Shaping a nanobody against a bacterial PadR family transcriptional regulator

Target sequence: MLNKELVAASSTPLILSILAEGESYGYEIIQRISELSEEEISWSEGMLYPVLHRLEKEELVTSEWRLMDSGRKRKYYRLNKKGVSALQEEKHQWGIVNNTLNRLWKGSYA

Starting nanobody, numbered sequentially along the chain: EVQLVESGGGVVQPGGSLRLSCVASRIDVSSYYMAWYRQTPGNQRDWLATISSSGNLRYADSVKGRFTVSRDNAKNTVYLQMNSLRPEDTALYYCRDGVDDYWGQGTLVTVSS

All structures here are computer models, so read every effect on binding as a prediction, not a measurement.

Problem 1. What happens on changing the nanobody's tyrosine 33 to arginine, in CDR1?

Solution. The variant is expected to be a much weaker binder and is dropped. Tyr33 rests against the target's Glu21 and Gly22, whereas with arginine no reliable complex emerges. A positive charge might seem suited to this acidic patch, but a flexible chain probably cannot replace the ring's broad surface.

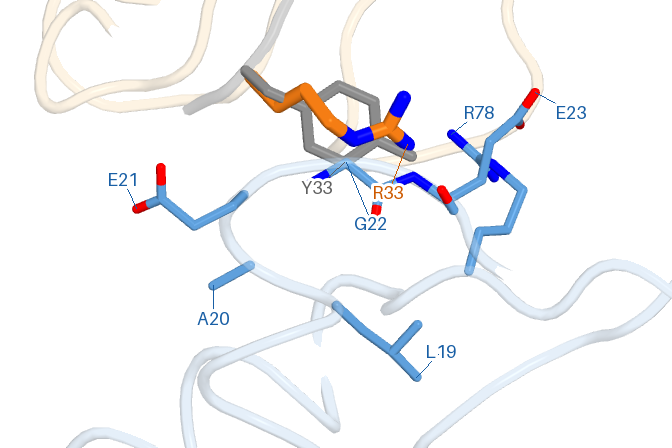
Tyrosine 33 to arginine, overlaid on the earlier pose near Glu21, Gly22 and Glu23, with the old side chain gray, the new one orange and target residues blue. Each close-up shows one of several predicted models, with close polar atoms joined by dashes; the text follows the consensus of the predictions, so the two can differ.

Problem 2. How does the starting design respond to changing valine 99 to isoleucine and aspartate 100 to glutamate, both in CDR3?

Solution. The pair is predicted to be beneficial, giving the best design so far. Ile99 keeps valine's contacts with the target's Lys81 and Val84 and also reaches Leu79 and Asn80. Glu100 preserves the salt bridge to Lys81 and now lies against that residue too. Longer side chains seem to fit more snugly, though either substitution could be responsible.

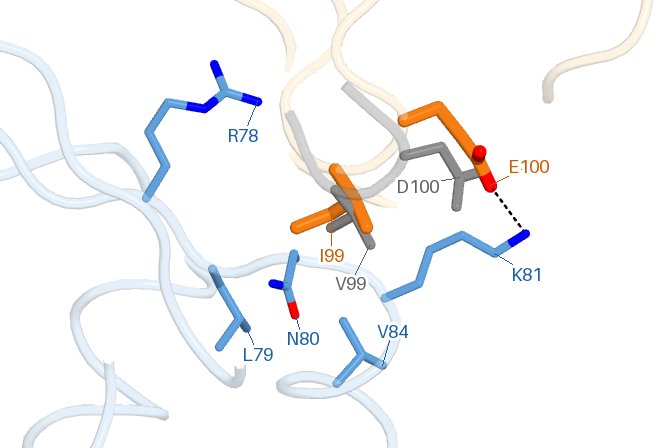
Valine 99 to isoleucine and aspartate 100 to glutamate, beside the target's Leu79, Asn80, Lys81 and Val84.

Problem 3. What follows from changing tyrosine 33 to tryptophan and, in CDR2, serine 53 to methionine and arginine 58 to histidine?

Solution. This design comes out ahead in the prediction, and all three substitutions are carried forward. Trp33 covers the target's loop at Gly22 and Glu23. Where Ser53 only grazed the target's Glu21, Met53 lies against Ala20 and Val84 and forms a backbone-to-backbone hydrogen bond with Ala20. His58 gives up arginine's salt bridge to the target's Glu28 and hydrogen bond to the Glu23 backbone, and bonds to Glu21 instead.

Elsewhere, the binder's Ile99 gains a backbone hydrogen bond to the target's Arg78, while the binder's Arg96 loses a salt bridge to Glu64. Added nonpolar contact plausibly outweighs the lost charge pairs, but the credit belongs to the group.

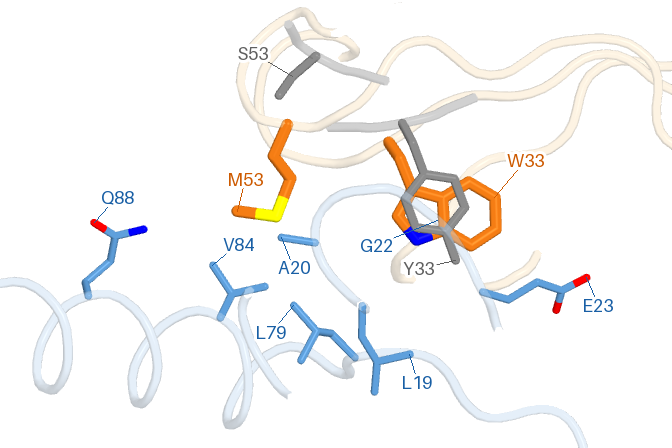
Tyrosine 33 to tryptophan and serine 53 to methionine, with the target's Ala20, Gly22, Glu23 and Val84.

Problem 4. What is the effect of changing tyrosine 32 to histidine, in CDR1?

Solution. The result is expected to be a stronger binder and becomes the best design so far. Tyr32 touches the target's Val84, while His32 has no lasting contact. Meanwhile the binder's Met53 reaches the target's Leu79. The smaller ring may let its neighbors settle, although the contacts do not fully explain the gain.

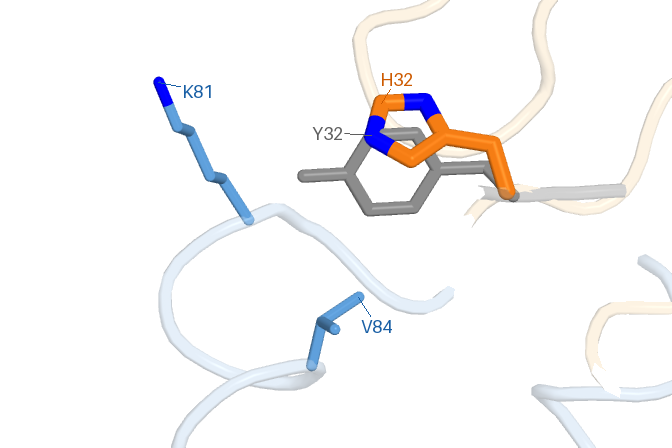
Tyrosine 32 to histidine, near the target's Lys81 and Val84.

Problem 5. How does the design fare on changing serine 54 to lysine, in CDR2, and isoleucine 99 to glycine?

Solution. The prediction puts it far behind, and neither substitution stays. The variant has no dependable binding arrangement. Lysine removes the small hydroxyl group that hydrogen-bonds to the target's Glu21, and glycine removes the side chain spanning Leu79, Asn80, Lys81 and Val84, besides loosening the loop. Either could be the cause.

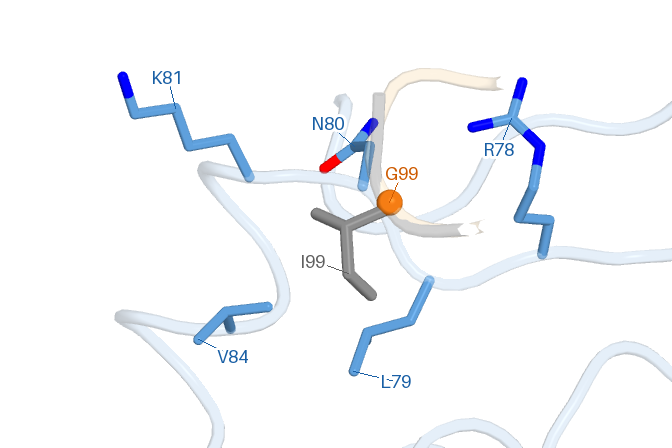
Isoleucine 99 to glycine, overlaid on the earlier pose beside the target's Leu79, Lys81 and Val84.

Problem 6. What comes of changing threonine 50 to lysine, in CDR2, and isoleucine 99 to valine?

Solution. Together they are predicted to be strongly deleterious and are discarded. Lys50 hydrogen-bonds to the backbone of the target's Glu21, which threonine hardly reached, but Val99 falls short of Leu79. The binder's Trp33 and Gln44 also lose hydrogen bonds to the target backbone at Leu19 and Leu67, respectively. The new bond may come at the cost of the surrounding fit.

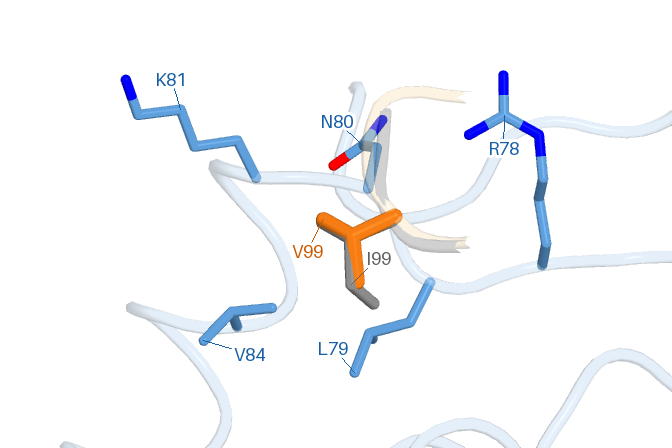
Isoleucine 99 to valine, with the target's Arg78, Leu79, Lys81 and Val84.

Problem 7. What does changing arginine 96 to tyrosine, in CDR3, do?

Solution. A weaker binder is expected, so arginine stays. Arg96 forms a salt bridge with the target's Glu23, despite sitting near the like-charged Arg66 and Arg78. Tyrosine loses that bridge and only brushes Arg78, and the binder's Ile99 and Gln44 lose hydrogen bonds. The bridge appears to be worth more than relief from the repulsion.

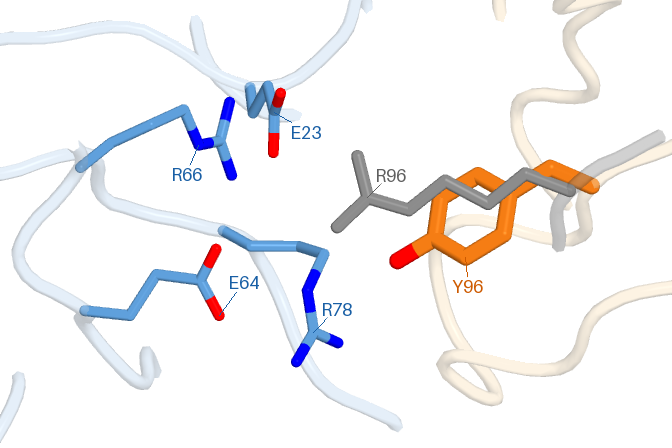
Arginine 96 to tyrosine, among the target's Glu23, Glu64, Arg66 and Arg78.

Problem 8. What happens on changing serine 54 to tyrosine and asparagine 56 to histidine, in CDR2, along with arginine 96 to asparagine?

Solution. The combination comes out far behind in the prediction and is set aside. His56 preserves asparagine's contacts with the target's Glu21, but Tyr54 trades its predecessor's hydrogen bond there for glancing contacts. Asn96 bonds to the target's Arg78 and forfeits the Glu23 salt bridge. The binder's Met53 and Ile99 lose their backbone hydrogen bonds too, suggesting that both loops are disturbed.

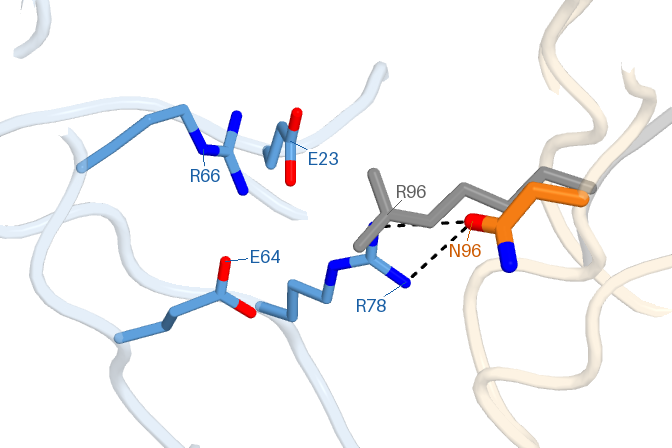
Arginine 96 to asparagine, near the target's Glu23, Arg66 and Arg78.

Problem 9. What is the effect of changing isoleucine 99 to valine on its own?

Solution. It is predicted to be deleterious, and isoleucine is retained. Valine keeps the backbone hydrogen bond to the target's Arg78 and the contacts with Asn80, Lys81 and Val84, but misses Leu79. That extra reach probably explains isoleucine's advantage. The larger drop in step 6 suggests that Lys50 did harm of its own.

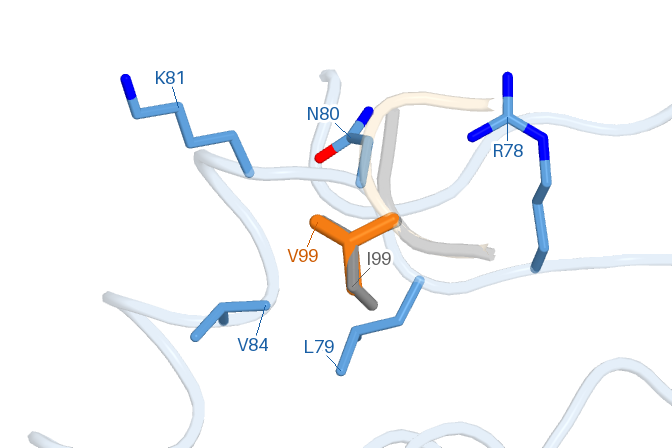
Isoleucine 99 to valine, beside the target's Leu79, Asn80, Lys81 and Val84.

Problem 10. How does the design respond to changing methionine 53 to phenylalanine, asparagine 56 to histidine and histidine 58 to asparagine?

Solution. This variant is expected to be a far weaker binder and is not kept. Previously Met53 nestled among the target's Ala20, Leu79 and Val84, while Asn56 and His58 hydrogen-bonded to Glu21. Now the nanobody cannot be placed with confidence. A rigid ring may fit poorly where methionine can bend, but the three effects cannot be separated.

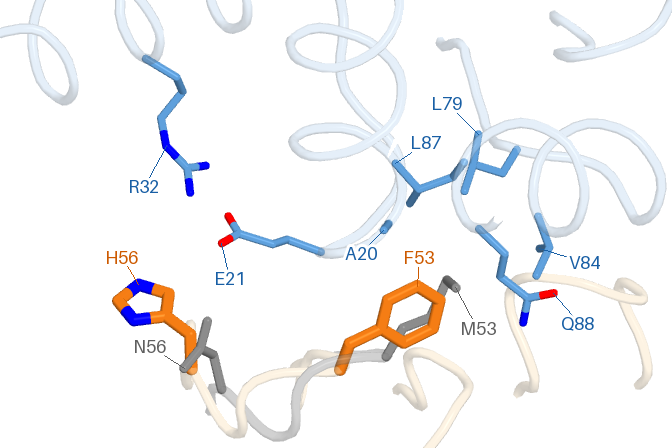
Methionine 53 to phenylalanine and asparagine 56 to histidine, near the target's Ala20, Glu21, Leu79 and Val84.

Problem 11. What follows from changing serine 31 to isoleucine, in CDR1, asparagine 56 to arginine and arginine 96 to lysine?

Solution. The set is predicted to be strongly deleterious, leaving the best design so far unchanged. No trustworthy complex forms. Ser31 had no stable contact to lose, but Asn56 bonded to the target's Glu21 and Arg96 paired with Glu23. Both replacements could complement those glutamates, so shape may matter beyond charge, though the culprit is unknown.

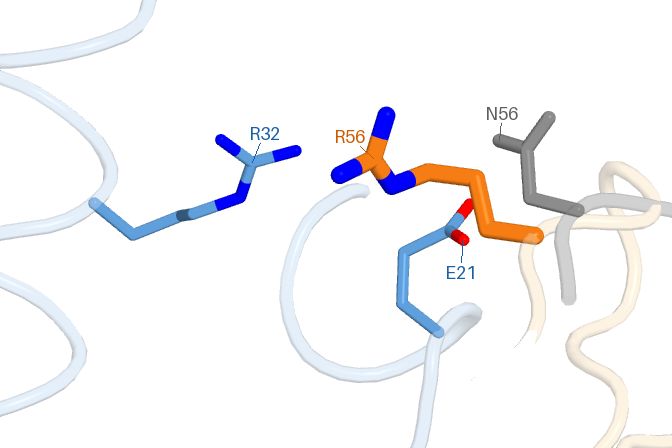
Asparagine 56 to arginine, near the target's Glu21 and Arg32.

Problem 12. What does changing serine 52 to glycine, in CDR2, do?

Solution. Glycine comes out ahead in the prediction, making this the best design so far. Ser52 touches and hydrogen-bonds to the target's Glu21, while Gly52 only skims Ala20 and Glu21. The binder's Asn56 also lets go of Glu21, and Met53 of Leu79. In exchange, the binder's Ser54 gains a backbone hydrogen bond to Glu21, and His58 presses against that glutamate. Glycine's small size and flexibility may let the loop wrap it more comfortably.

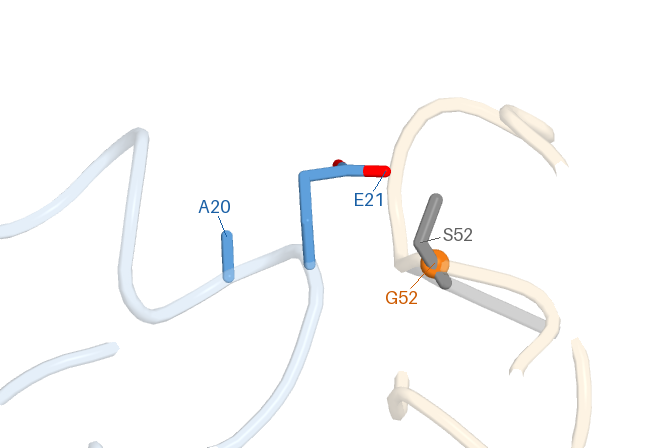
Serine 52 to glycine, beside the target's Ala20 and Glu21.

Problem 13. What comes of changing serine 31 to glutamate?

Solution. The substitution is predicted to be neutral and is not adopted. Serine makes no persistent contact, and glutamate merely grazes the target's Val84. The position probably lies too far toward the rim for this charge to matter.

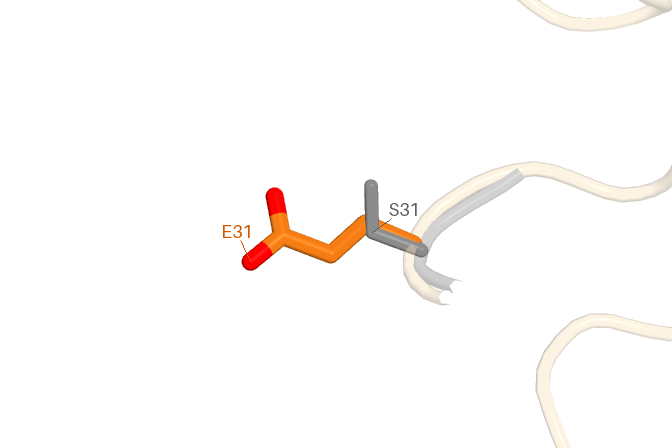
Serine 31 to glutamate, with no target residue close enough to be drawn.

Problem 14. How does the design fare on changing isoleucine 99 to tyrosine and glutamate 100 to tyrosine?

Solution. A much weaker binder is expected, and both substitutions are dropped. Ile99 fitted against the target from Leu79 to Val84, with Glu100 leaning on Lys81, but the variant finds no convincing fit. The rings may be too bulky, and the negative charge beside Lys81 is gone as well.

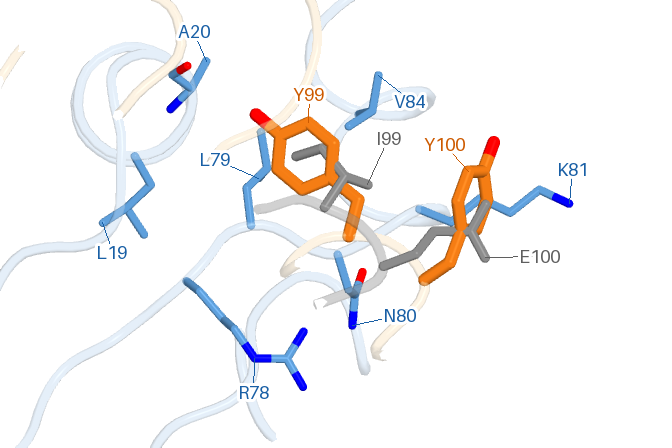
Isoleucine 99 and glutamate 100 each changed to tyrosine, near the target's Arg78, Leu79, Lys81 and Val84.

Problem 15. What happens on changing tryptophan 33 to arginine, methionine 53 to serine and isoleucine 99 to valine?

Solution. The design falls far behind in the prediction and is discarded. Its position on the target is uncertain. Trp33 had hydrogen-bonded to the target's Leu19 backbone and covered Ala20 through Glu23 as well as Arg78, while Met53 and Ile99 both met Val84. Each substitution removes nonpolar surface, and the result agrees with steps 1 and 9.

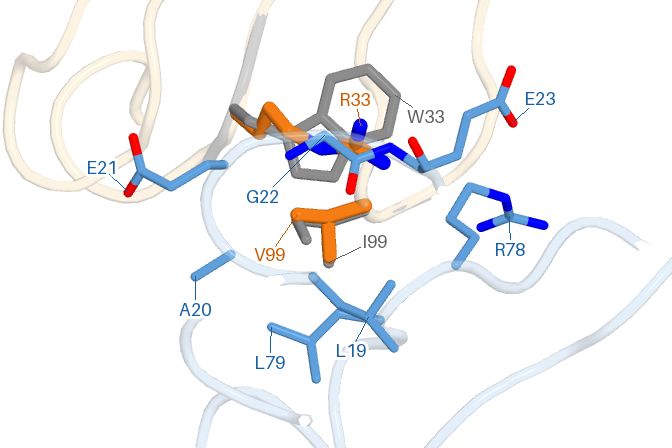
Tryptophan 33 to arginine and isoleucine 99 to valine, overlaid on the earlier pose near the target's Leu19, Glu23, Arg78 and Leu79.

Problem 16. What is the effect of changing glycine 52 to glutamine, methionine 53 to serine and arginine 96 to phenylalanine?

Solution. These are predicted to be severely deleterious together, and none is kept. Again the modeled placement is unreliable. Glutamine may crowd the target's Ala20 and Glu21, serine likely cannot reach Val84 as methionine does, and phenylalanine cannot form the salt bridge with Glu23. Their individual shares are unknown.

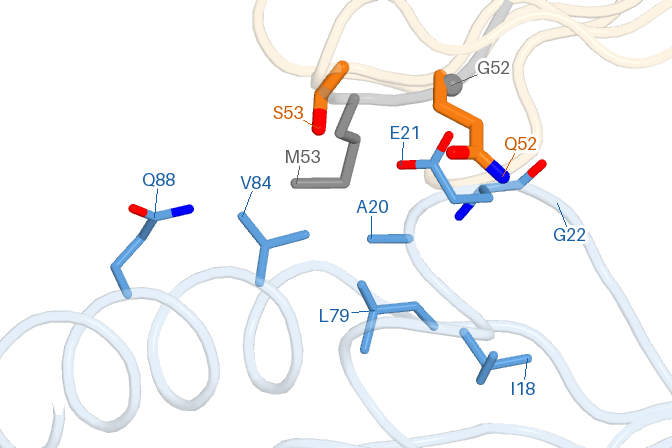
Methionine 53 to serine and glycine 52 to glutamine, overlaid on the earlier pose near the target's Ala20, Glu21 and Val84.

The best design overall comes from step 12 and carries His32, Trp33, Gly52, Met53, His58, Ile99 and Glu100. It has a confidently modeled interface and is expected to be a far stronger binder than the start.

Final sequence: EVQLVESGGGVVQPGGSLRLSCVASRIDVSSHWMAWYRQTPGNQRDWLATIGMSGNLHYADSVKGRFTVSRDNAKNTVYLQMNSLRPEDTALYYCRDGIEDYWGQGTLVTVSS

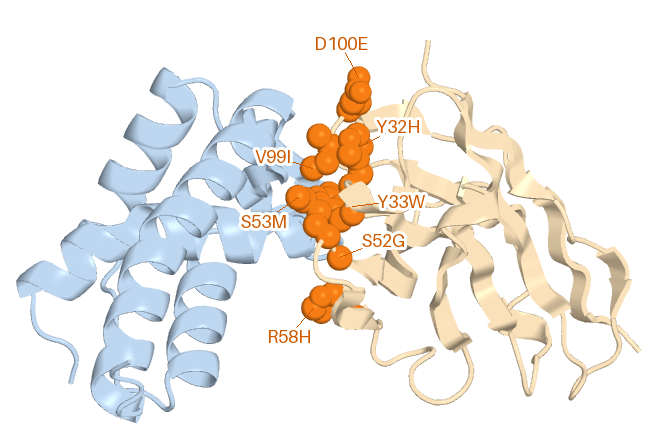
The final complex, with the target pale blue, the nanobody pale orange and side chains that differ from the start as orange spheres.

Against this target, the predictions favor well-fitted nonpolar side chains: tryptophan at binder position 33 over the target's Leu19 to Glu23, methionine at 53 against Ala20 and Val84, and isoleucine at 99 reaching Leu79 and Val84. The target's Glu21 suits hydrogen bonds from the binder's Ser54 and His58, with glycine making room at 52. Histidine is preferred to tyrosine at 32.

They also favor arginine at binder position 96 for the target's Glu23, and acidic residues at 100 and 101, beside Lys81 and Arg78 respectively. The binder's backbone at 98 and 99 hydrogen-bonds to Arg78, and its framework Gln44 to the target's Leu67 backbone.

The clearest things to avoid are arginine at 33, tyrosine at 96 and valine at 99, each disfavored on its own. Long positive side chains at 50, 54 or 56 and aromatic rings at 53, 54, 99 or 100 also fare poorly in the predictions, though they are tried only alongside other substitutions.